Researcher: The target is an AMP-binding protein from Moraxella, or possibly one domain of it, and the binder is a 65-residue minibinder with three helices.

Target sequence: VLNATQYQNSTSYSYRELLAYIRQTANMLYSLGADKNTVIAILLPNLPETHFCIWGGEAAGIIFPINPLLEPSVITGLLNEVKATLLITLAPLPNQDNKPQLWDKAVAVAKLTPSLQHIIGVTMAHHFAHQLNITLPDTSKEFVQQLPERVIYHDF

Starting design: SFFAALFALDIYAEEMGLSELEYWVALQMIFLEYKKKEYQKNPKRRKVYRAVKRQAKRAIRELRQ

The two are predicted to dock like this:
């Protein structure tokens, strides 16, 4: 029995939803070429998605959980040491152009990590819309243009 | 198990209002405890394990301040 289902107050629904997210994560990682030797860096705050990514990443390759409070230079050194090829992180929040975000670190790190080929972005608005069964309109993803050309962005 | 410990941490973090740093130190300590043997089996996994260990040590020093 997974403890995650308890905090949602609906054991059957939470368990089914948990398994679906884990399977989706693992399948996406496989589609991007992950295997048992692929280092999958996880740069996320404390979110339910963090657990889905750790579980799915464990199924697909070598999970590397990273403290999101570290400076970009420290994160860059860590990723280069292990030659991480995939990074799962938080997509930028809207209307935060003047405030530092985790996304800003991810961009800086991606520019200096030649092994990195894919970034998977967790979007908070999409997560809430899915949970509330609401369809949100498409939004511009101009933030993807900040990434080096070798790095392909994917929605979680 | 590793995943059971992570879910217990998630519940505990919510109940106790852990800071982001406190949460990540605990997560990394759980990783280090449960993944010790598995991550010694090849050079790439050993590098990841050592990198997590360095992060945890740095974060513990910051919490002591």
């Amino acid at each position: 029995v997974l403890n995650a289902t308890q905090y949602q107050n609906s054991t059957s629904y939470s368990y089914r939803e948990l398994l679906a997210y884990i399977r989706q994560t693992a399948n996406m990682l496989y589609s991007l070429g992950a295997d048992k030797n692929t280092v999958i860096a996880i740069l996320l705050p404390n979110l339910p998605e963090t657990h889905f990514c750790i579980w799915g990443g464990e199924a697909a390759g070598i999970i590397f959980p990273i403290n999101p409070l570290l400076e970009p230079s420290v994160i860059t050194g860590l990723l280069n040491e292990v030659k991480a090829t995939l990074l799962i992180t938080l997509a930028p929040l809207p209307n935060q152009d003047n405030k530092p975000q985790l996304w800003d670190k991810a961009v800086a790190v991606a520019k200096l990590t030649p092994s990195l080929q894919h970034i998977i972005g967790v979007t908070m608005a999409h997560h809430f819309a899915h949970q509330l069964n609401i369809t949100l309109p498409d939004t511009s993803k101009e933030f993807v243009q900040q990434l080096p050309e070798r790095v392909i962005y994917h929605d979680f | 198990s590793f995943f059971a410990a992570l879910f217990a941490l998630d519940i505990y973090a919510e109940e106790m209002g852990l800071s982001e740093l406190e949460y990540w130190v605990a997560l990394q300590m759980i990783f280090l405890e449960y993944k010790k043997k598995e991550y010694q089996k090849n050079p790439k996994r050993r590098k990841v394990y050592r990198a997590v260990k360095r992060q945890a040590k740095r974060a513990i020093r910051e919490l002591r301040q």

Where does the binder sit?

Modeller: Across a largely hydrophobic surface, running from the target's helical H51, I54 and W55, over the strand from I62 to P65, to the loop around L69. The target's acidic E58 and E81 flank that strand. All structures and shifts in binding here are computed, not measured. Each round changes binder residues in the reference, the best design so far.

Researcher: Round one tries L21F and E38S in helix 2, and K47F in helix 3. L21 rests on the target's L69, E38 sits near its like-charged E58, and K47 grazes its E81 and V82. Do these changes compromise binding?

Modeller: Yes, predicted binding is weaker. F21 adds the target's N67, S38 has no steady partner, and F47 only skims V82. The binder's V52 also leaves the target's P65. No single change can be blamed.

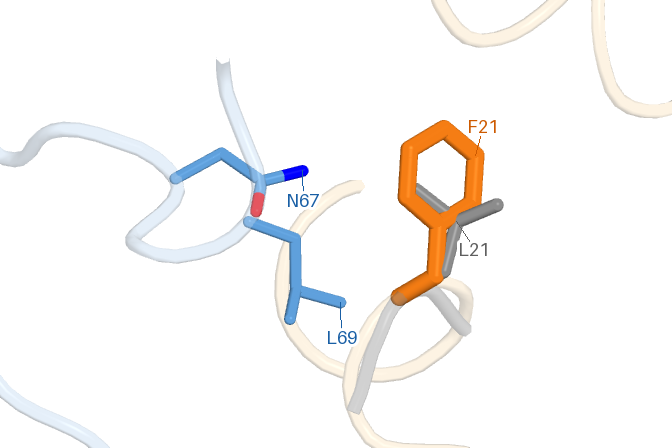
L21F beside the target's N67 and L69, with the old side chain gray, the new one orange and target residues blue. Throughout, dashed lines are the polar contacts of just the one model drawn; the description keeps to bonds found in a majority of the models.

Researcher: Next is R58E in helix 3, where the arginine brushes the target's L70 and V74. How would you describe its impact?

Modeller: Negligible, the prediction suggests, so the reference stays. The glutamate finds no lasting contact, and the arginine was probably contributing little.

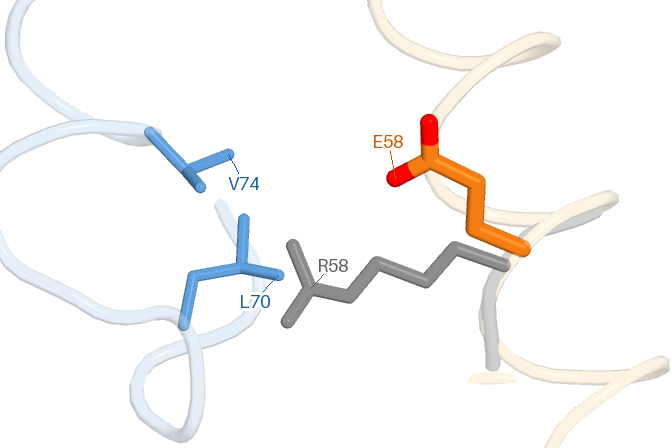
R58E with the target's L70 and V74.

Researcher: Q28 in helix 2 lightly touches the target's P65, I66 and N67. How does Q28N affect the thermodynamic favourability of binding?

Modeller: It goes up in the model, and this becomes the reference. N28 only grazes P65. The binder's R58 settles against V74, while its E20 loses P45 and a hydrogen bond to the N46 backbone. A shorter amide may fit more easily, but the contacts don't explain the gain.

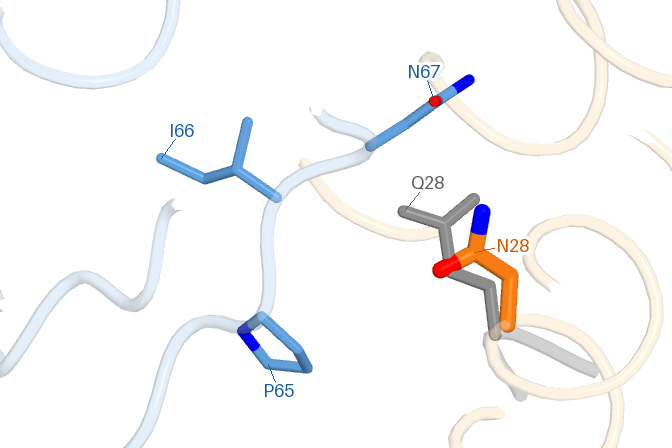
Q28N with the target's P65, I66 and N67.

Researcher: Now F3M and A8G in helix 1, with E20I in helix 2. F3 lies against the target's I54, W55 and E58, A8 has no steady partner, and E20 touches L69. Would dropping this set mean missing a better binder?

Modeller: No, drop it; predicted binding declines. M3 keeps W55 and trades I54 and E58 for L18, I20 stays on L69, and G8 remains unengaged. Losing the aromatic ring could matter, as could glycine's tendency to loosen a helix.

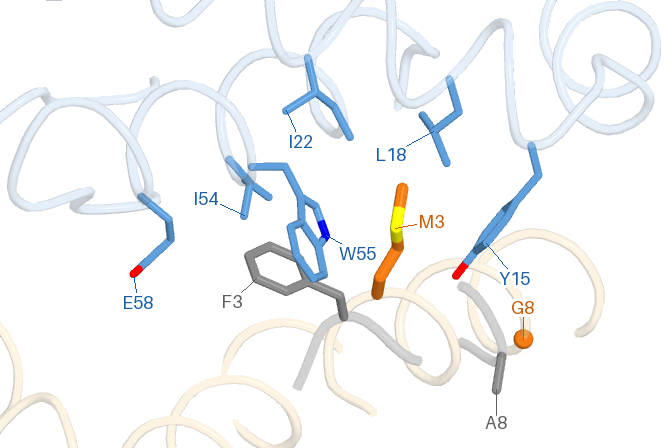
F3M and A8G with the target's L18, I54, W55 and E58.

Researcher: Take E20D, L27H and A51K. Those binder residues touch the target's L69, P65 and F64, respectively. Is recognition compromised?

Modeller: No, predicted recognition is about the same, so the reference holds. D20 loses its contact and H27 shifts to I54. K51, in helix 3, reaches F64, L78 and V82 and forms a salt bridge with E81. Gains and losses may cancel.

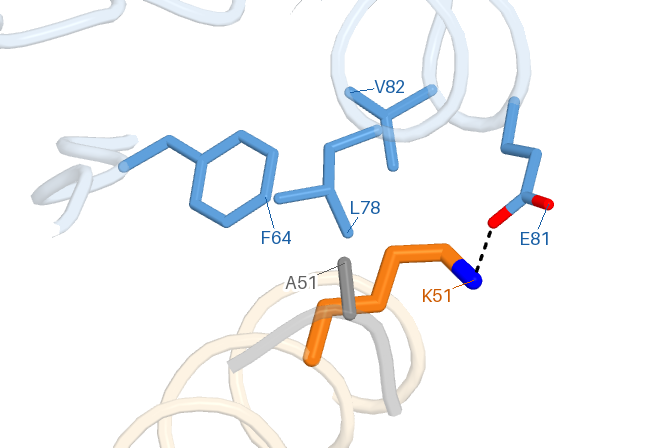
A51K with the target's F64, L78, E81 and V82.

Researcher: Round six combines F2M, L27Q and E38K. F2 in helix 1 rests on the target's I54, L27 on P65, and E38 is still near E58. Does that leave binding unchanged?

Modeller: No, predicted binding goes up, and all three carry forward with N28. M2 meets W55, Q27 skims T50, H51 and I54, and K38 pairs with E58. The binder's W24 also gains a hydrogen bond to the I66 backbone. Turning repulsion into attraction is a plausible reason, though the changes aren't separated.

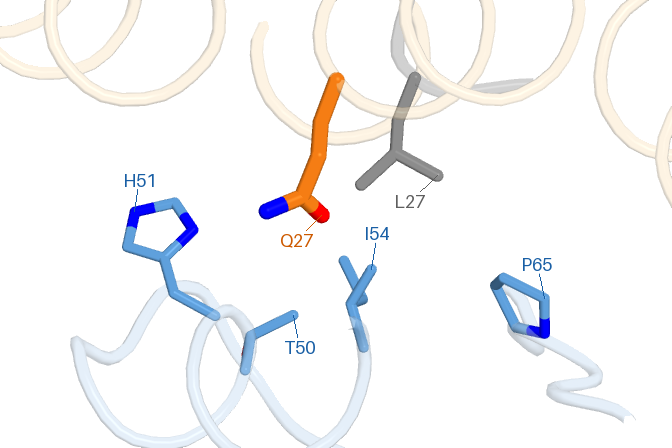
L27Q with the target's T50, H51, I54 and P65.

Researcher: Then F3M, A26E and K35M. F3 now contacts the target's L18 and W55. In helix 2, A26 has no steady partner and K35 forms a salt bridge with the target's E58. Is binding compromised relative to the new reference?

Modeller: Yes, it is predicted to weaken. M3 leaves W55 and lies among Y15, L18 and L19, while neither E26 nor M35 holds a contact. The binder's Y39 loses E58 and I62 too. Weaker pairing around the target's acid may contribute.

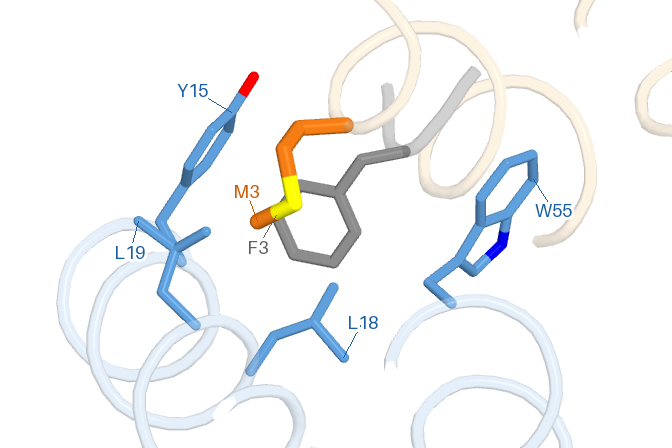
F3M with the target's Y15, L18, L19 and W55.

Researcher: What is the impact of F3M and K35M with L6F? F3 and K35 start from those same contacts, and L6 in helix 1 touches the target's H51.

Modeller: Negative, going by the prediction. M3 retains L18 and W55, and F6 adds I54, but M35 again loses E58. The extra hydrophobic contact apparently cannot offset the other changes.

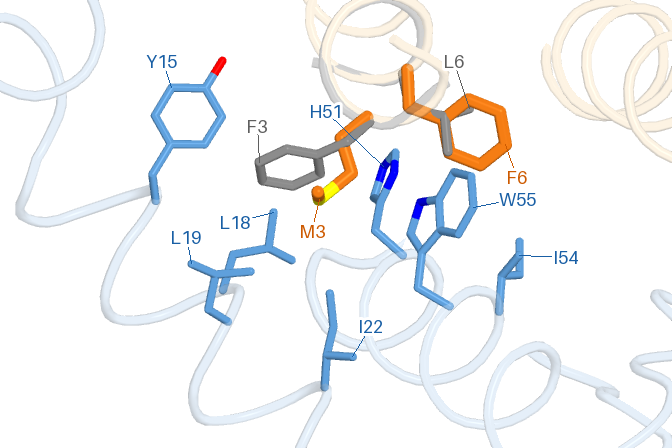
F3M and L6F with the target's L18, H51, I54 and W55.

Researcher: Consider L21A, R45E and A59P. L21 rests on the target's L69. In helix 3, R45 lies along I62 and hydrogen-bonds to the G61 backbone, while A59 grazes N67. What happens to the favourability of binding?

Modeller: It falls sharply in the model. A21 hardly reaches L69, and E45 keeps I62 but loses the hydrogen bond and brings negative charge near the target's E58. P59 still grazes N67, though proline may distort the helix. Any of these could be costly.

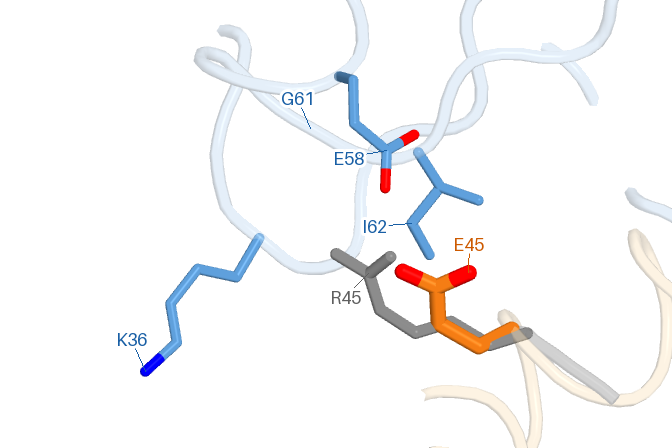
R45E with the target's E58, G61 and I62.

Researcher: I'm tempted to skip F3M, L6F and Q27R. F3 contacts the target's L18 and W55, L6 its H51, and Q27 skims T50, H51 and I54. Would I miss a better binder?

Modeller: No, binding is expected to decline. M3 keeps only W55, F6 adds I54, and R27 makes just glancing contacts. The binder's W24 shifts off I66, losing its backbone hydrogen bond. K35 is retained here, so the cost may lie with M3, R27 or the combination.

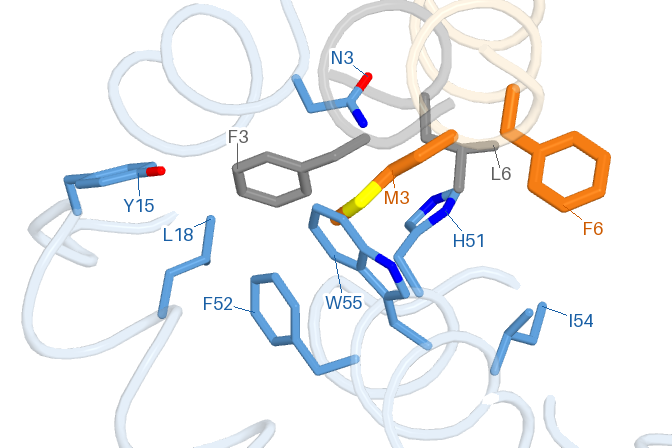
F3M and L6F with the target's L18, H51, I54 and W55.

Researcher: Round eleven has F3L, L21T and K35L. F3 sits on the target's L18 and W55, L21 on L69, and K35 pairs with E58. Do they compromise recognition?

Modeller: Yes, severely, according to the prediction. L3 loses W55, T21 scarcely meets L69, and L35 has no steady partner. The binder's Y39 also lets go of I62 and the I63 backbone. Weakening several separate footholds probably adds up.

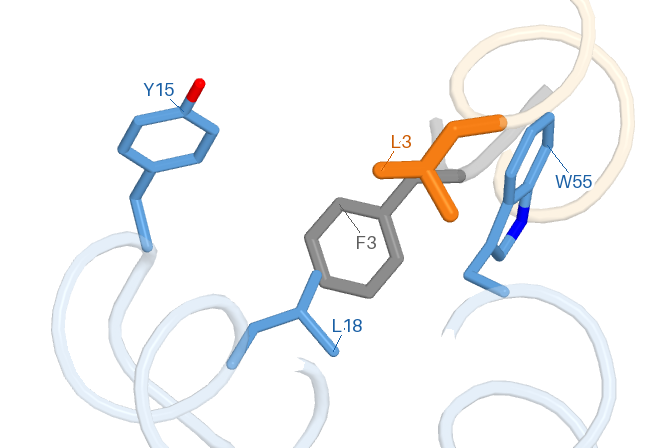
F3L with the target's Y15, L18 and W55.

Researcher: Next are M2F, N28R and K38E. M2 touches the target's W55, N28 now rests on P65, and K38 pairs with E58. Is binding unchanged?

Modeller: No, predicted binding drops a long way. F2 returns to I54, E38 again faces a like charge, and R28 only brushes P65 and I66. The binder's W24 loses its hydrogen bond to I66. Repulsion and crowding at position 28 could both contribute.

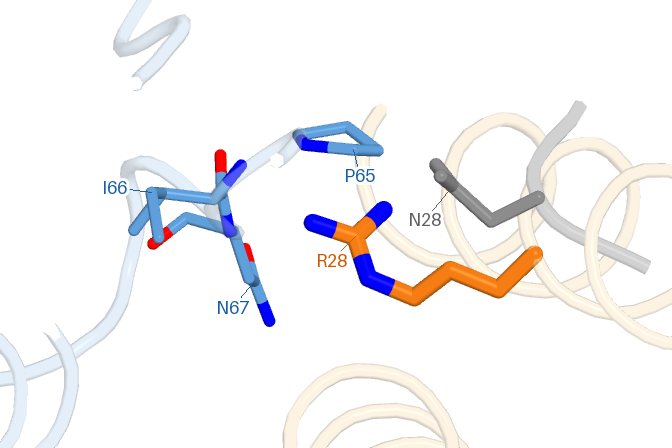
N28R with the target's P65, I66 and N67.

Researcher: In helix 3, take R45Q, A51M and R58Y. R45 engages the target's G61 backbone and I62, A51 touches F64, and R58 now lies against L70. Does binding suffer?

Modeller: Yes, the model has it weaker. M51 spreads over F64, L78, E81 and V82, but Q45 loses the backbone hydrogen bond and Y58 holds no contact. The binder's K38 and Y39 also disengage from the target's E58. Those losses may outweigh the added packing.

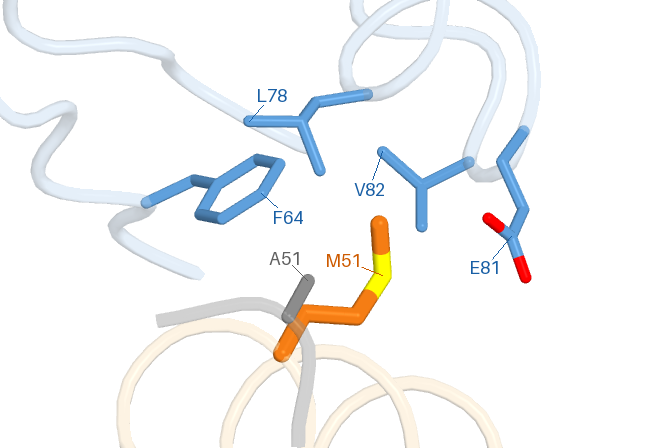
A51M with the target's F64, L78, E81 and V82.

Researcher: How would you describe the impact of L6F alone, starting from the leucine against the target's H51?

Modeller: Negligible, as computed, and the reference stays. The ring keeps H51 and adds I54 and W55 without a clear benefit. That suggests the declines in rounds eight and ten came mainly from the accompanying changes.

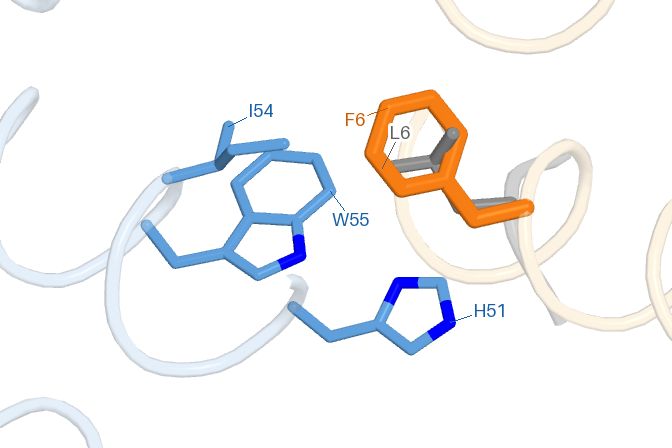
L6F with the target's H51, I54 and W55.

Researcher: In this reference, E20 touches the target's P45 and L69 and hydrogen-bonds to its N46 backbone. How does E20M affect the favourability of binding?

Modeller: It goes down in the prediction. Methionine keeps P45 and L69 and adds P68, but the hydrogen bond goes, as does the binder's Y39 hold on I62 and I63. A polar group seems to suit this spot. The bond may not be the whole reason, since round three improved while losing it.

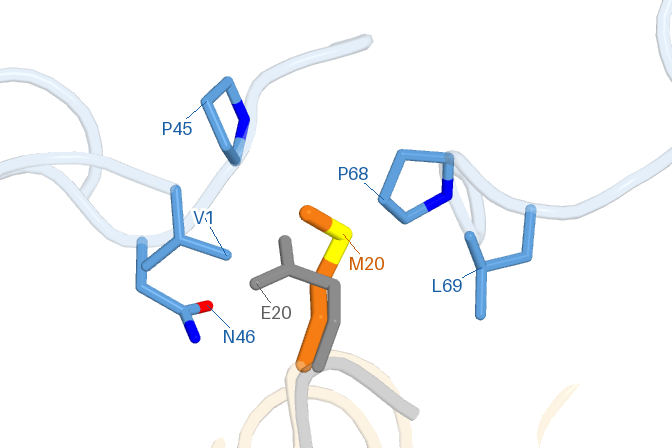
E20M with the target's P45, N46, P68 and L69.

Researcher: Would leaving out K47E, R58M and A59T mean missing a better binder? K47 now lies against the target's E81 and V82, R58 touches L70, and A59 grazes N67.

Modeller: No, predicted binding is much weaker. M58 meets V74 and T59 hydrogen-bonds to N67, but E47 retains only faint contact with E81 and V82. The binder's Y39 again leaves I62 and I63. An acid beside the target's E81 is a plausible liability, though it isn't tested alone.

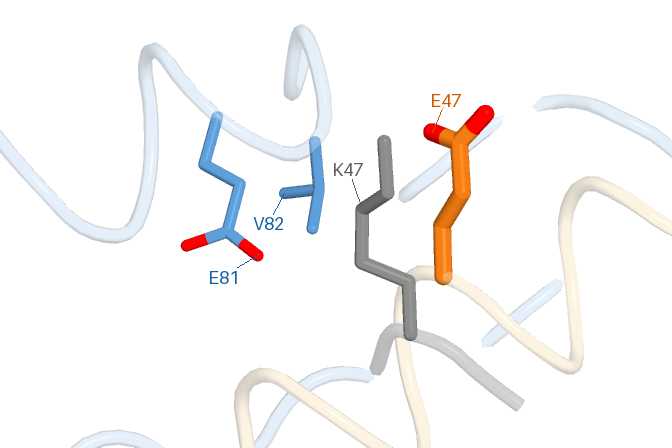
K47E with the target's E81 and V82.

Researcher: Now F31M, Q55M and R58I. F31 in helix 2 rests on the target's P65. Q55 in helix 3 hydrogen-bonds to the P65 and N67 backbone and touches I66, L70 and L78, while R58 meets L70. Is recognition compromised?

Modeller: Yes, the prediction says so. M31 adds I54, and I58 has no steady partner. M55 keeps the packing and adds F64, but cannot replace the amide's hydrogen bonds, which may be the cost. The binder's K38 also loses its salt bridge.

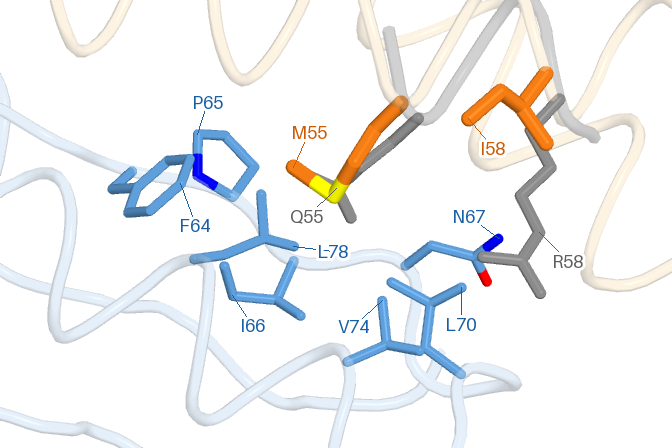
Q55M and R58I with the target's F64, P65, I66, N67, L70 and L78.

Researcher: K35 lies against the target's E58 and forms a salt bridge with it. Does K35M alone leave binding unchanged?

Modeller: No, predicted binding goes down. Methionine only brushes E58, and the binder's Y39 loses I62 and its hydrogen bond to the I63 backbone. Methionine is similar in length but uncharged, so the charge probably matters, consistent with rounds seven, eight and eleven.

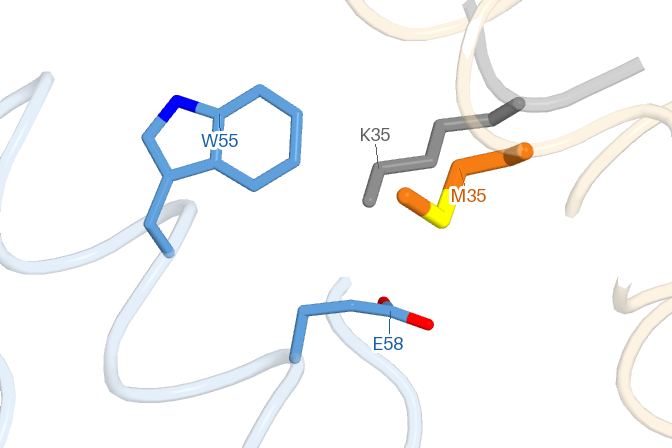
K35M with the target's W55 and E58.

Researcher: Which design comes out best overall?

Modeller: The one from round six, carrying F2M, L27Q, Q28N and E38K. It is predicted to bind far better than the start, with a confidently modelled interface.

Final design: SMFAALFALDIYAEEMGLSELEYWVAQNMIFLEYKKKKYQKNPKRRKVYRAVKRQAKRAIRELRQ

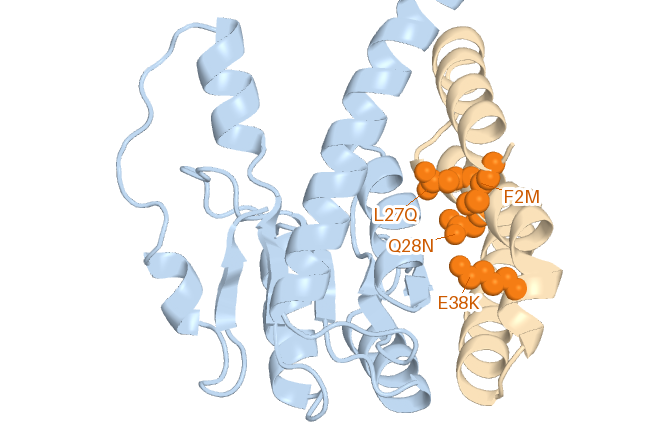
The final complex, with the target pale blue, the binder pale orange and side chains that differ from the start as orange spheres.

Researcher: So what does this target want from a binder?

Modeller: The predictions favor positive charge around the target's E58. Lysine at binder position 35 has direct support, while K38 and R45 are supported only by combined changes. K47 and R54 face the target's other acid, E81.

They also favor keeping the binder's hydrophobic contacts: F3 on L18 and W55, L21 on L69, and F31 on P65, although none is varied alone. W24 on the I66 to P68 loop, and V48 and V52 on F64, help carry the modelled interface but are never changed. The binder's E20, W24, Y39, R45 and Q55 supply hydrogen bonds to the target's backbone, and the short asparagine is preferred to glutamine at 28.

The designs that fare worse argue against acids at binder positions 38, 45 and 47, smaller residues at 21, and hydrophobic replacements at 20, 35 and 55. Added bulk at 6 or 51 brings no evident gain. The predictions favor matched charges and preserved hydrogen bonds over simply touching more of the target.